Antibody Fv design against an iron-only hydrogenase system regulator

The site on this iron-only hydrogenase system regulator from Bacteroidota posed the problem of gripping a surface with few hydrophobic side chains. It spanned a helix, a short loop and neighbouring strands, and was rich in glutamate, with an arginine and a lysine among the acids. A binder had to work largely with polar groups, exposed backbone and the aliphatic stems of charged residues.

Target sequence: MKETRIIGLLIRDRIKEAGKLQLTLSKHAHLIKSRLGFHELSENTCSRMGFVILHLSGKPEEWQAFETEISEIGGVEMQKMSFEL

Starting Fv: VH: DVQLQESGPSLVKPSQTLSLTCSVTGDSVKGSNWSWIRKFPGNRLEYMGYVKLSGDAKYNPSLKSRISITRDTSKNQYYLDLNSVTTEDTATYYCANYVLDYWGQGTLVTVSA VL: DIVLTQSPATLSVTPGNSVSLSCRASQSVGSDLHWYQQKSHESPRLLIKFVDILESGIPSRFSGSGSGTDFTLSINSVETEDFGMYFCQQGLSQPLTFGGGTKLEIK

Computed backbone of the complex, before any changes:
């Protein structure tokens, strides 16, 4: 049974955390099938809070290594979902 | 090889703060996240939370108002403070790495008047 | 919180026989299910990670199976060193949670 992993990230200050997050995503780019980034907007301001959704390839141990590095980034919260295909 | 060692008092009075230290060797507290877990009498395990390199921590919601996990990278140590303890906090306390594959030996803390 | 229910609470076995320990999750944890052994006066030891991957140094008589919500730890030909507590643990959702444990004891 093939398993797929979706990771949701809440970045509390995307301006502050962008560099380290981008480096970590680039290091593990081989695991990322798809990514969607967005942030909340108002008509007159830009929120510093950001959201990223990642669809991963690979295997659970590879996911653990990636997820551990993400978890080390300050101001980032992570939620994980797994689905059987 | 990573090794973890808990230290602190074995007896704490109710309403006081339980304070424990985890000393890490073979790795740097600066390079990873570090967790606290406790085991109650009767063999129930509870994940308490972890601290990040940044100093940010995530706590089990059941403890959020009472718990603090901090670190001192210069000493390669991280700490647990649990406020306002009761006899229900009597447990063996373990430190562990983030993925929970390295554990300390555990330290029994008894909360008693 | 994801609740992990282990059964039986106590399992008595004669060395040489095989056993299976059950762990059921209140919701799917995918493959983020791990097994620990704890002997008296010791800290927990990781046995199996991600359902069925043996940790380095763990004897091949241990194996794991299952997916989603239903998981099994199997011990082929139990040895006297295997007696103690066994816990499952889910790593998918914070807070991380453990099962209530199964005590494996000599019959």
């Amino acid at each position: 049974m093939k398993e797929t992993r979706i990771i949701g990230l809440l970045i509390r200050d995307r301006i502050k955390e962008a560099g380290k997050l981008q480096l970590t995503l680039s290091k593990h780019a081989h695991l990322i099938k798809s990514r969607l980034g967005f942030h909340e907007l108002s008509e007159n301001t830009c929120s510093r809070m950001g959201f990223v959704i990642l669809h991963l390839s690979g295997k659970p141990e590879e996911w653990q290594a990636f997820e551990t590095e993400i978890s080390e980034i300050g101001g980032v919260e992570m939620q994980k979902m797994s689905f059987e295909l | 090889d990573v090794q973890l060692q808990e230290s602190g008092p074995s007896l704490v009075k109710p309403s006081q703060t339980l304070s424990l230290t985890c000393s890490v060797t073979g790795d740097s507290v600066k390079g990873s996240n570090w967790s606290w877990i406790r085991k109650f009498p009767g063999n129930r395990l509870e994940y308490m939370g972890y601290v990040k390199l940044s100093g940010d921590a995530k706590y089990n919601p059941s403890l959020k108002s009472r718990i603090s996990i901090t670190r001192d990278t210069s000493k390669n140590q991280y700490y647990l403070d649990l406020n306002s303890v009761t006899t229900e906090d009597t447990a063996t306390y373990y430190c562990a790495n983030y993925v929970l594959d390295y554990w300390g030996q555990g330290t029994l803390v008894t909360v008693s008047a | 919180d994801i609740v992990l229910t282990q059964s039986p609470a106590t399992l008595s076995v004669t060395p040489g026989n095989s056993v299976s320990l059950s762990c059921r999750a209140s919701q799917s944890v995918g493959s983020d299910l791990h097994w620990y052994q704890q002997k008296s006066h010791e800290s927990p030891r990781l046995l199996i990670k991600f359902v069925d991957i043996l940790e380095s140094g763990i004897p091949s008589r241990f194996s794991g199976s299952g997916s989603g919500t239903d998981f099994t730890l199997s011990i082929n030909s139990v040895e006297t060193e295997d007696f103690g507590m066994y816990f499952c643990q889910q790593g998918l959702s914070q807070p991380l949670t453990f099962g209530g444990g199964t005590k494996l004891e000599i019959k």

Every structure and binding outcome here was computed, and none came from experiment. Binder residues carry H: or L: for the heavy or light chain, and target residues have no prefix. Numbering is sequential along each chain and follows no antibody scheme.

In the starting model, the heavy chain covered the target from Gln64 to Glu77. The light chain met the helix at Pro60, Glu61 and Gln64 and reached across the strands, where L:Asp32 formed salt bridges with Arg5 and Lys80. This design served as the first lead.

Trial 1 set H:Y98D against the starting design, and the predicted advantage went to the start by a wide margin. H:Tyr98, in CDR-H3, had rested against Thr68 and Ser71 on the helix, whereas the variant could not be placed reliably. A plausible cause was the cost of bringing a carboxylate close to an already acidic helix.

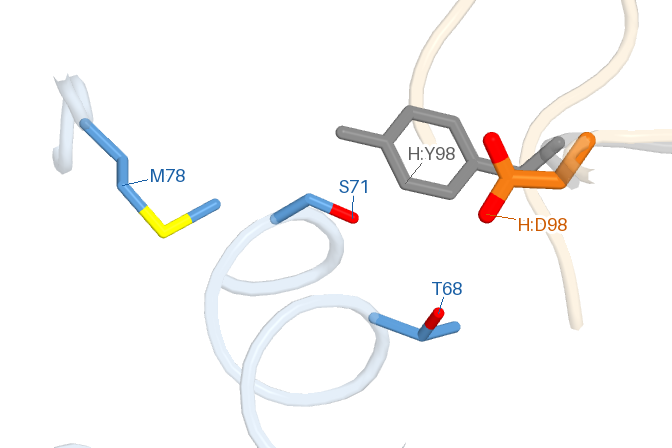
H:Y98D is shown with target Thr68, Ser71 and Met78, the old side chain in gray, the new one in orange and the target residues in blue. These views use one predicted model apiece and draw its polar contacts as dashes; the text follows the consensus of the predictions, so the two can differ.

In trial 2, the model indicated that L:L92Q probably impaired recognition of the target severely. L:Leu92, in CDR-L3, had lain against Lys80, and with glutamine no dependable binding arrangement emerged. This suggested that the lysine's aliphatic stem needed a nonpolar partner. The starting design remained the current lead.

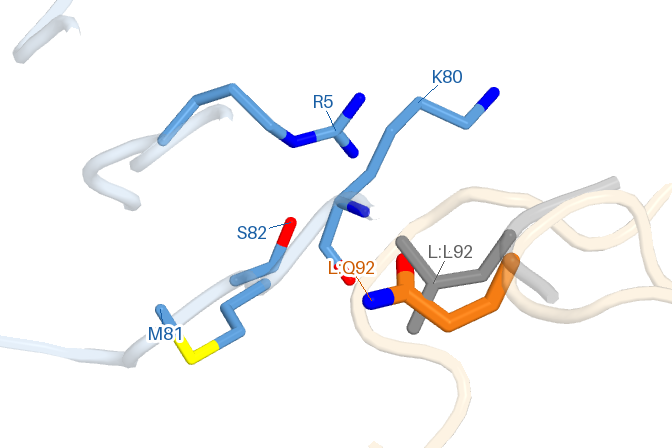
L:L92Q is overlaid on the earlier design's pose, beside target Arg5, Lys80, Met81 and Ser82.

With L:F50L included in trial 3, the binder was expected to outbind the current lead. Leucine at this CDR-L2 position touched Pro60, Glu61 and Gln64, just as phenylalanine had, so the contacts alone did not explain the gain. The smaller, branched side chain may have fitted the start of the helix more comfortably. The replacement was carried forward.

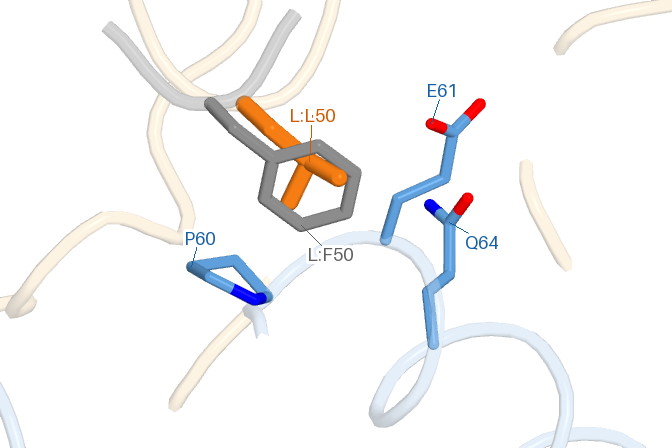
L:F50L is shown with target Pro60, Glu61 and Gln64.

Once L:L92F was made in trial 4, the modelled interaction was strengthened. Where leucine had reached only Lys80, phenylalanine spread across Arg5, Lys80, Met81 and Ser82, and the backbone of L:Gly68 gained a hydrogen bond to Glu84. A broad nonpolar ring probably suited the strand surface and its long basic side chains, a reading consistent with the poor result for glutamine. L:Phe92 joined L:Leu50 in the current lead.

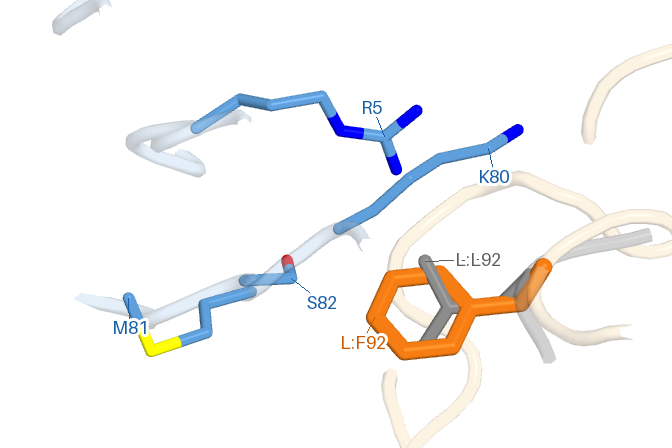
L:L92F is shown with target Arg5, Lys80, Met81 and Ser82.

Trial 5 introduced H:V99N, and predicted affinity went up. Asparagine preserved the contact that valine had made from CDR-H3 to Gln64 and added a hydrogen bond to Thr68, although the bond between L:Gly68 and Glu84 disappeared. The neutral amide appeared to suit this polar stretch of helix by offering a partner to the threonine hydroxyl. It was kept in the current lead.

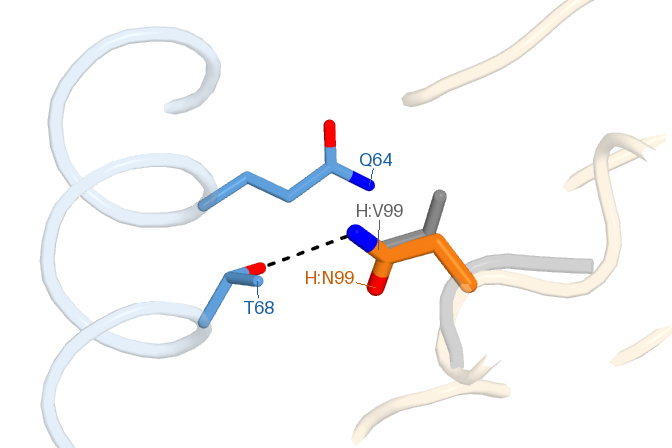
H:V99N is shown with target Gln64 and Thr68.

Trial 6 compared L:G30Y with the current lead, and the computed advantage lay heavily with the lead. L:Gly30, in CDR-L1, had only grazed Glu3 and Ser82. Tyrosine pressed against both, reached Glu84 and hydrogen-bonded to the Ser82 backbone, while the bonds from the L:Ser31 backbone to Glu3 and from L:Ser67 to Glu84 were lost. Despite its added contacts, the ring may have been too bulky for the loop to sit well. Glycine stayed.

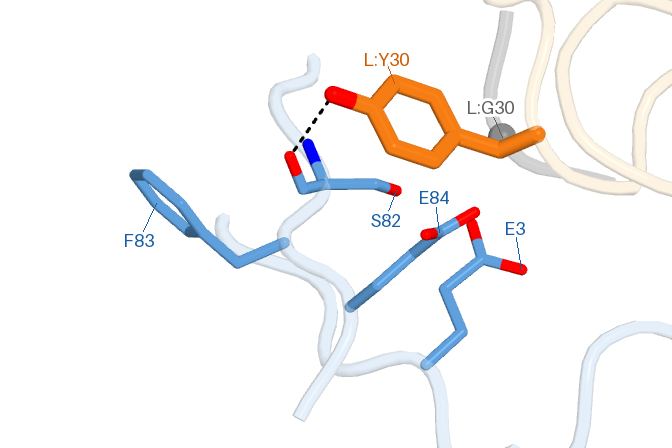
L:G30Y is shown with target Glu3, Ser82, Phe83 and Glu84.

According to the model, L:V51I in trial 7 probably left recognition intact. Neither valine nor isoleucine at this CDR-L2 position made lasting contact with the target, so the extra carbon presumably had nothing to engage. The replacement was not adopted.

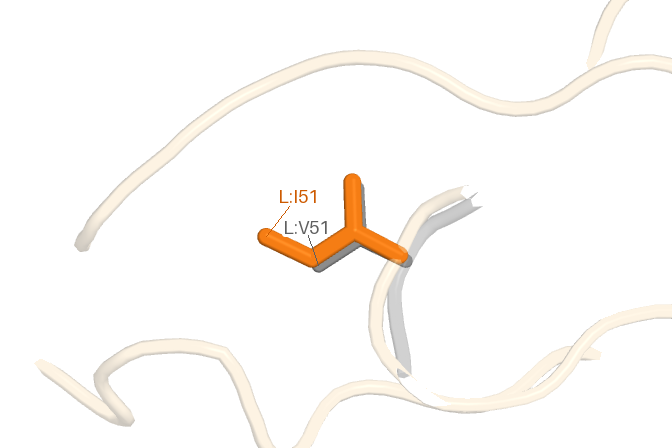
L:V51I is shown with no target residue near enough to be drawn.

With H:D56L in place for trial 8, the binder was predicted to track the current lead closely. H:Asp56, in CDR-H2, had hydrogen-bonded to the backbone of Gly75. Leucine leaned on Gly74 instead, and H:Lys52 lost its packing against Ser71. Exchanging a polar contact for a nonpolar one at this target loop seemed a roughly even trade, and aspartate was retained.

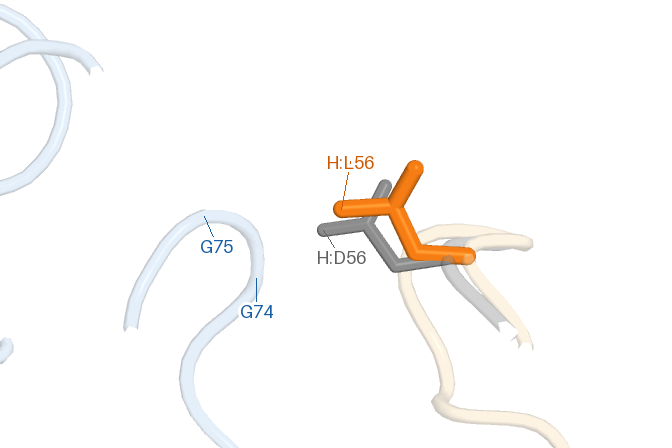
H:D56L is shown with target Gly74 and Gly75.

Once L:L50F restored the original residue in trial 9, the computed interaction was undermined. Phenylalanine met the same Pro60, Glu61 and Gln64 as leucine, but contacts shifted elsewhere. H:Asn33 lost its hydrogen bond to the Ser71 backbone, H:Lys52 its packing against Ser71, and L:Ser31 its contact with Pro60, while H:Leu53 gained one with Glu72. The larger ring may have altered how the whole Fv sat on the helix. Leucine, now favored in two backgrounds, stayed.

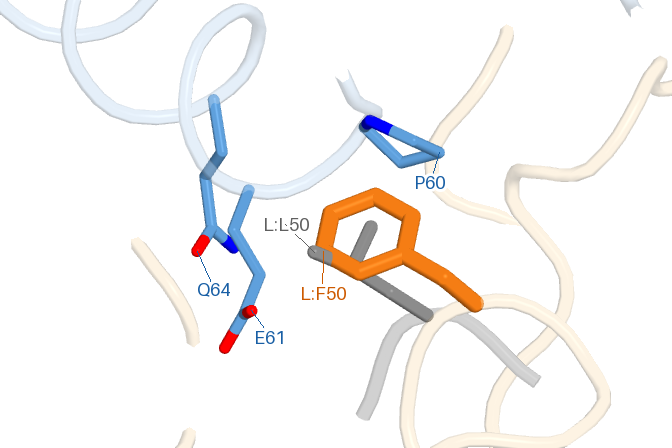
L:L50F is shown with target Pro60, Glu61 and Gln64.

Trial 10 introduced L:H34Y, and predicted affinity stayed level. Histidine at this CDR-L1 position had scarcely reached Gln64, whereas tyrosine formed a hydrogen bond with it. The salt bridge between framework residue L:Lys49 and Glu61 was lost, however, which may have cancelled any benefit. The current lead was unchanged.

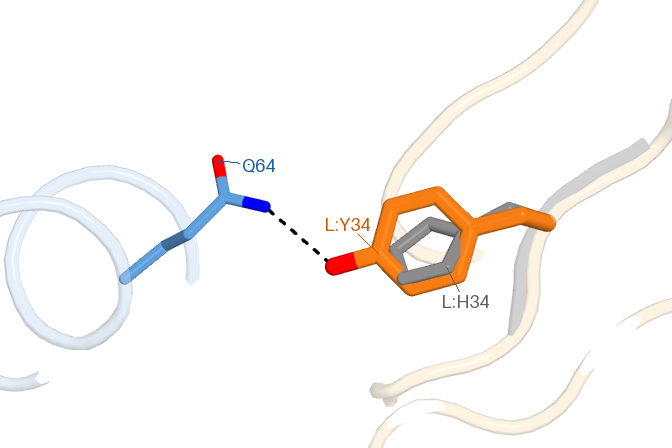
L:H34Y is shown with target Gln64.

Trial 11 matched L:G30S against the current lead, and the prediction was a tie. In place of glycine's marginal contacts, serine hydrogen-bonded to Glu3, Arg5 and Ser82. The same L:Ser31 and L:Ser67 bonds vanished as with tyrosine, so their loss alone could not explain that earlier setback. Serine probably fitted the available space and repaid the lost bonds with its own. It was not carried forward.

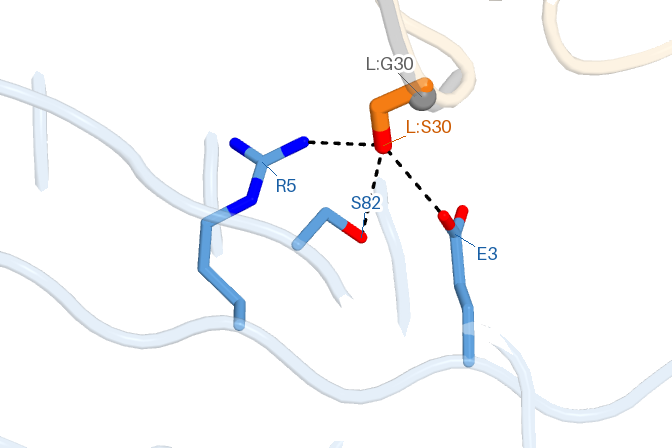
L:G30S is shown with target Glu3, Arg5 and Ser82.

In trial 12, the model suggested that H:K52T probably impaired recognition. From CDR-H2, H:Lys52 had donated hydrogen bonds to the backbone of Ser71, Ile73 and Val76, while threonine merely brushed Ser71 and Glu72. H:Lys58 also exchanged its salt bridge with Glu77 for a bond to the Val76 backbone, and H:Leu53 came against Glu72. Threonine apparently lacked the reach and charge to engage the carbonyls where the helix ended. Lysine was retained.

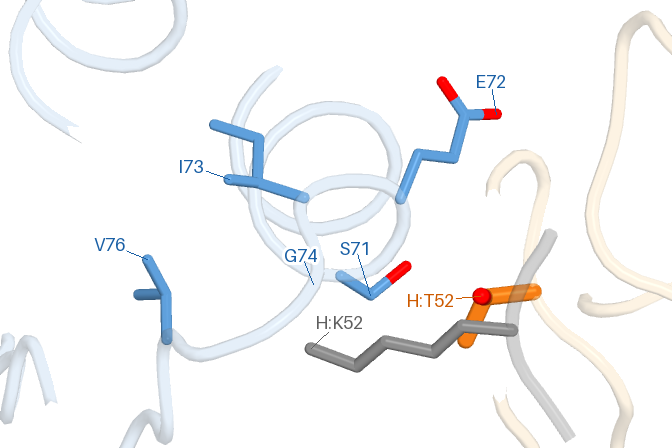
H:K52T is shown with target Ser71, Glu72, Ile73, Gly74 and Val76.

Carrying H:N33L in trial 13, the binder was expected to perform much like the current lead. H:Asn33, in CDR-H1, had hydrogen-bonded to the side chain and backbone of Ser71 and touched Glu72. Leucine lay against both residues without those bonds, and H:Tyr98 picked up a hydrogen bond to Ser71, possibly compensating for the missing amide. The current lead kept asparagine.

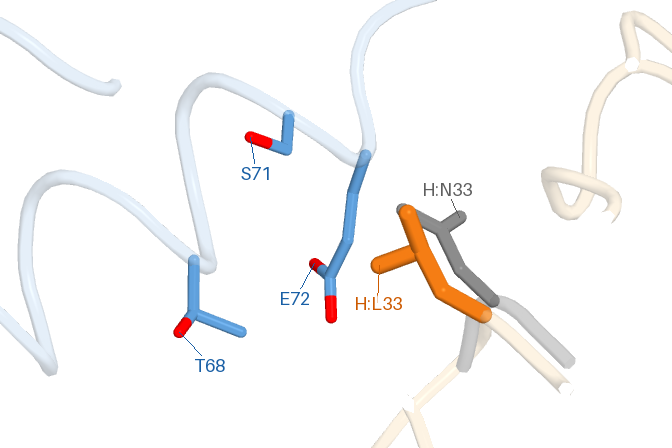
H:N33L is shown with target Thr68, Ser71 and Glu72.

Once L:S31N was made in trial 14, the predicted interaction was badly undermined. L:Ser31, in CDR-L1, had held Glu3 through both its backbone and its hydroxyl while nestling against Pro60. The variant gave no trustworthy complex, so its contacts could not be read. The larger amide may not have fitted a spot where serine bridged strand and helix. The replacement was dropped.

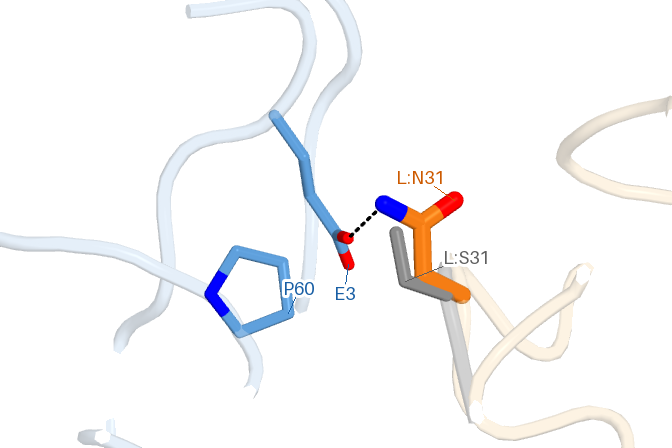
L:S31N is shown with target Glu3 and Pro60.

Trial 15 introduced H:Y98V, and computed affinity was essentially flat. Valine made only glancing contact with Thr68 and Ser71, where tyrosine had packed against them, so the ring appeared dispensable. Although aspartate had been tried in an earlier background, the contrast suggested that its charge or polarity had mattered more than its small size. Tyrosine stayed in the current lead.

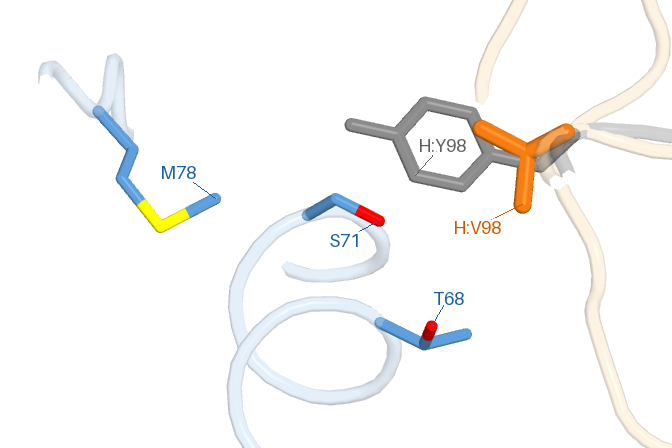
H:Y98V is shown with target Thr68, Ser71 and Met78.

Trial 16 set L:G91A against the current lead, and neither had a predicted advantage. This CDR-L3 residue hydrogen-bonded to Lys80 through its backbone, and alanine preserved that bond. The added methyl seemed to be accommodated without contributing anything, and glycine was kept.

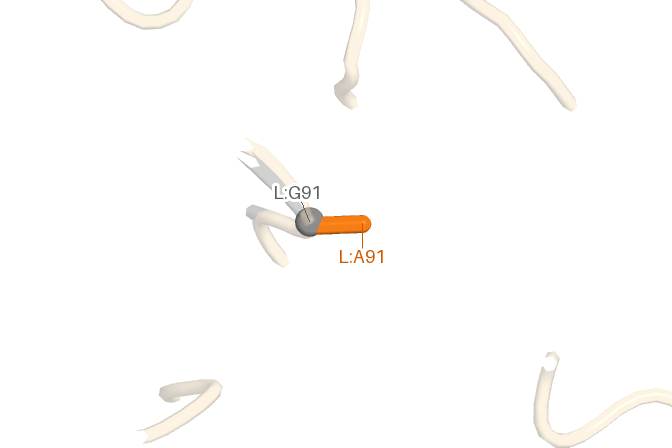
L:G91A is shown in close-up with no target residue drawn.

The best design overall was the lead that emerged from trial 5, combining L:F50L, L:L92F and H:V99N. It was predicted to bind far better than the start, and its interface was modelled with confidence.

Final Fv: VH: DVQLQESGPSLVKPSQTLSLTCSVTGDSVKGSNWSWIRKFPGNRLEYMGYVKLSGDAKYNPSLKSRISITRDTSKNQYYLDLNSVTTEDTATYYCANYNLDYWGQGTLVTVSA VL: DIVLTQSPATLSVTPGNSVSLSCRASQSVGSDLHWYQQKSHESPRLLIKLVDILESGIPSRFSGSGSGTDFTLSINSVETEDFGMYFCQQGFSQPLTFGGGTKLEIK

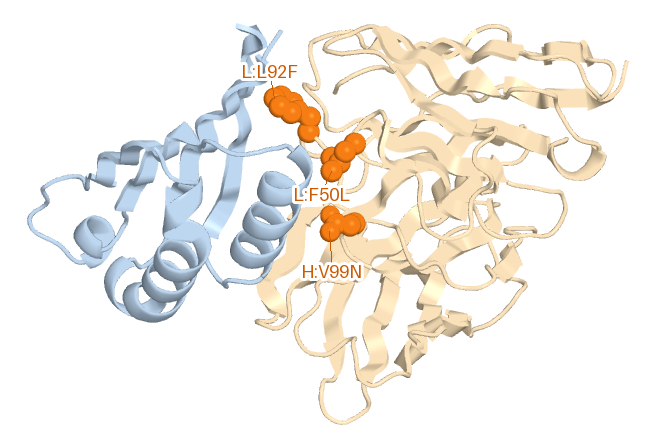
The whole final complex is shown with the target in pale blue, the binder in pale orange and the side chains changed by L:F50L, L:L92F and H:V99N as orange spheres.

Taken together, the predictions favored a broad nonpolar side chain, L:Phe92, over the strands around Arg5 and Lys80, a compact aliphatic one, L:Leu50, at the start of the helix, and a neutral amide, H:Asn99, beside Thr68. They also favored keeping the long, positive H:Lys52 against the backbone at the helix end and the small hydroxyl-bearing L:Ser31 between Glu3 and Pro60. Salt bridges from L:Asp32, L:Lys49 and H:Lys58 also featured in the modelled interface, though these residues were never replaced and their worth was not isolated.

The predictions tolerated, without rewarding, leucine at H:33 or H:56, valine at H:98, serine at L:30, tyrosine at L:34, isoleucine at L:51 and alanine at L:91, each tried singly. They disfavored aspartate at H:98, glutamine at L:92, the shorter threonine at H:52, and the added bulk of tyrosine at L:30, asparagine at L:31 or phenylalanine at L:50. On this polar surface, they favored new contacts that left the surrounding hydrogen bonds and salt bridges largely in place.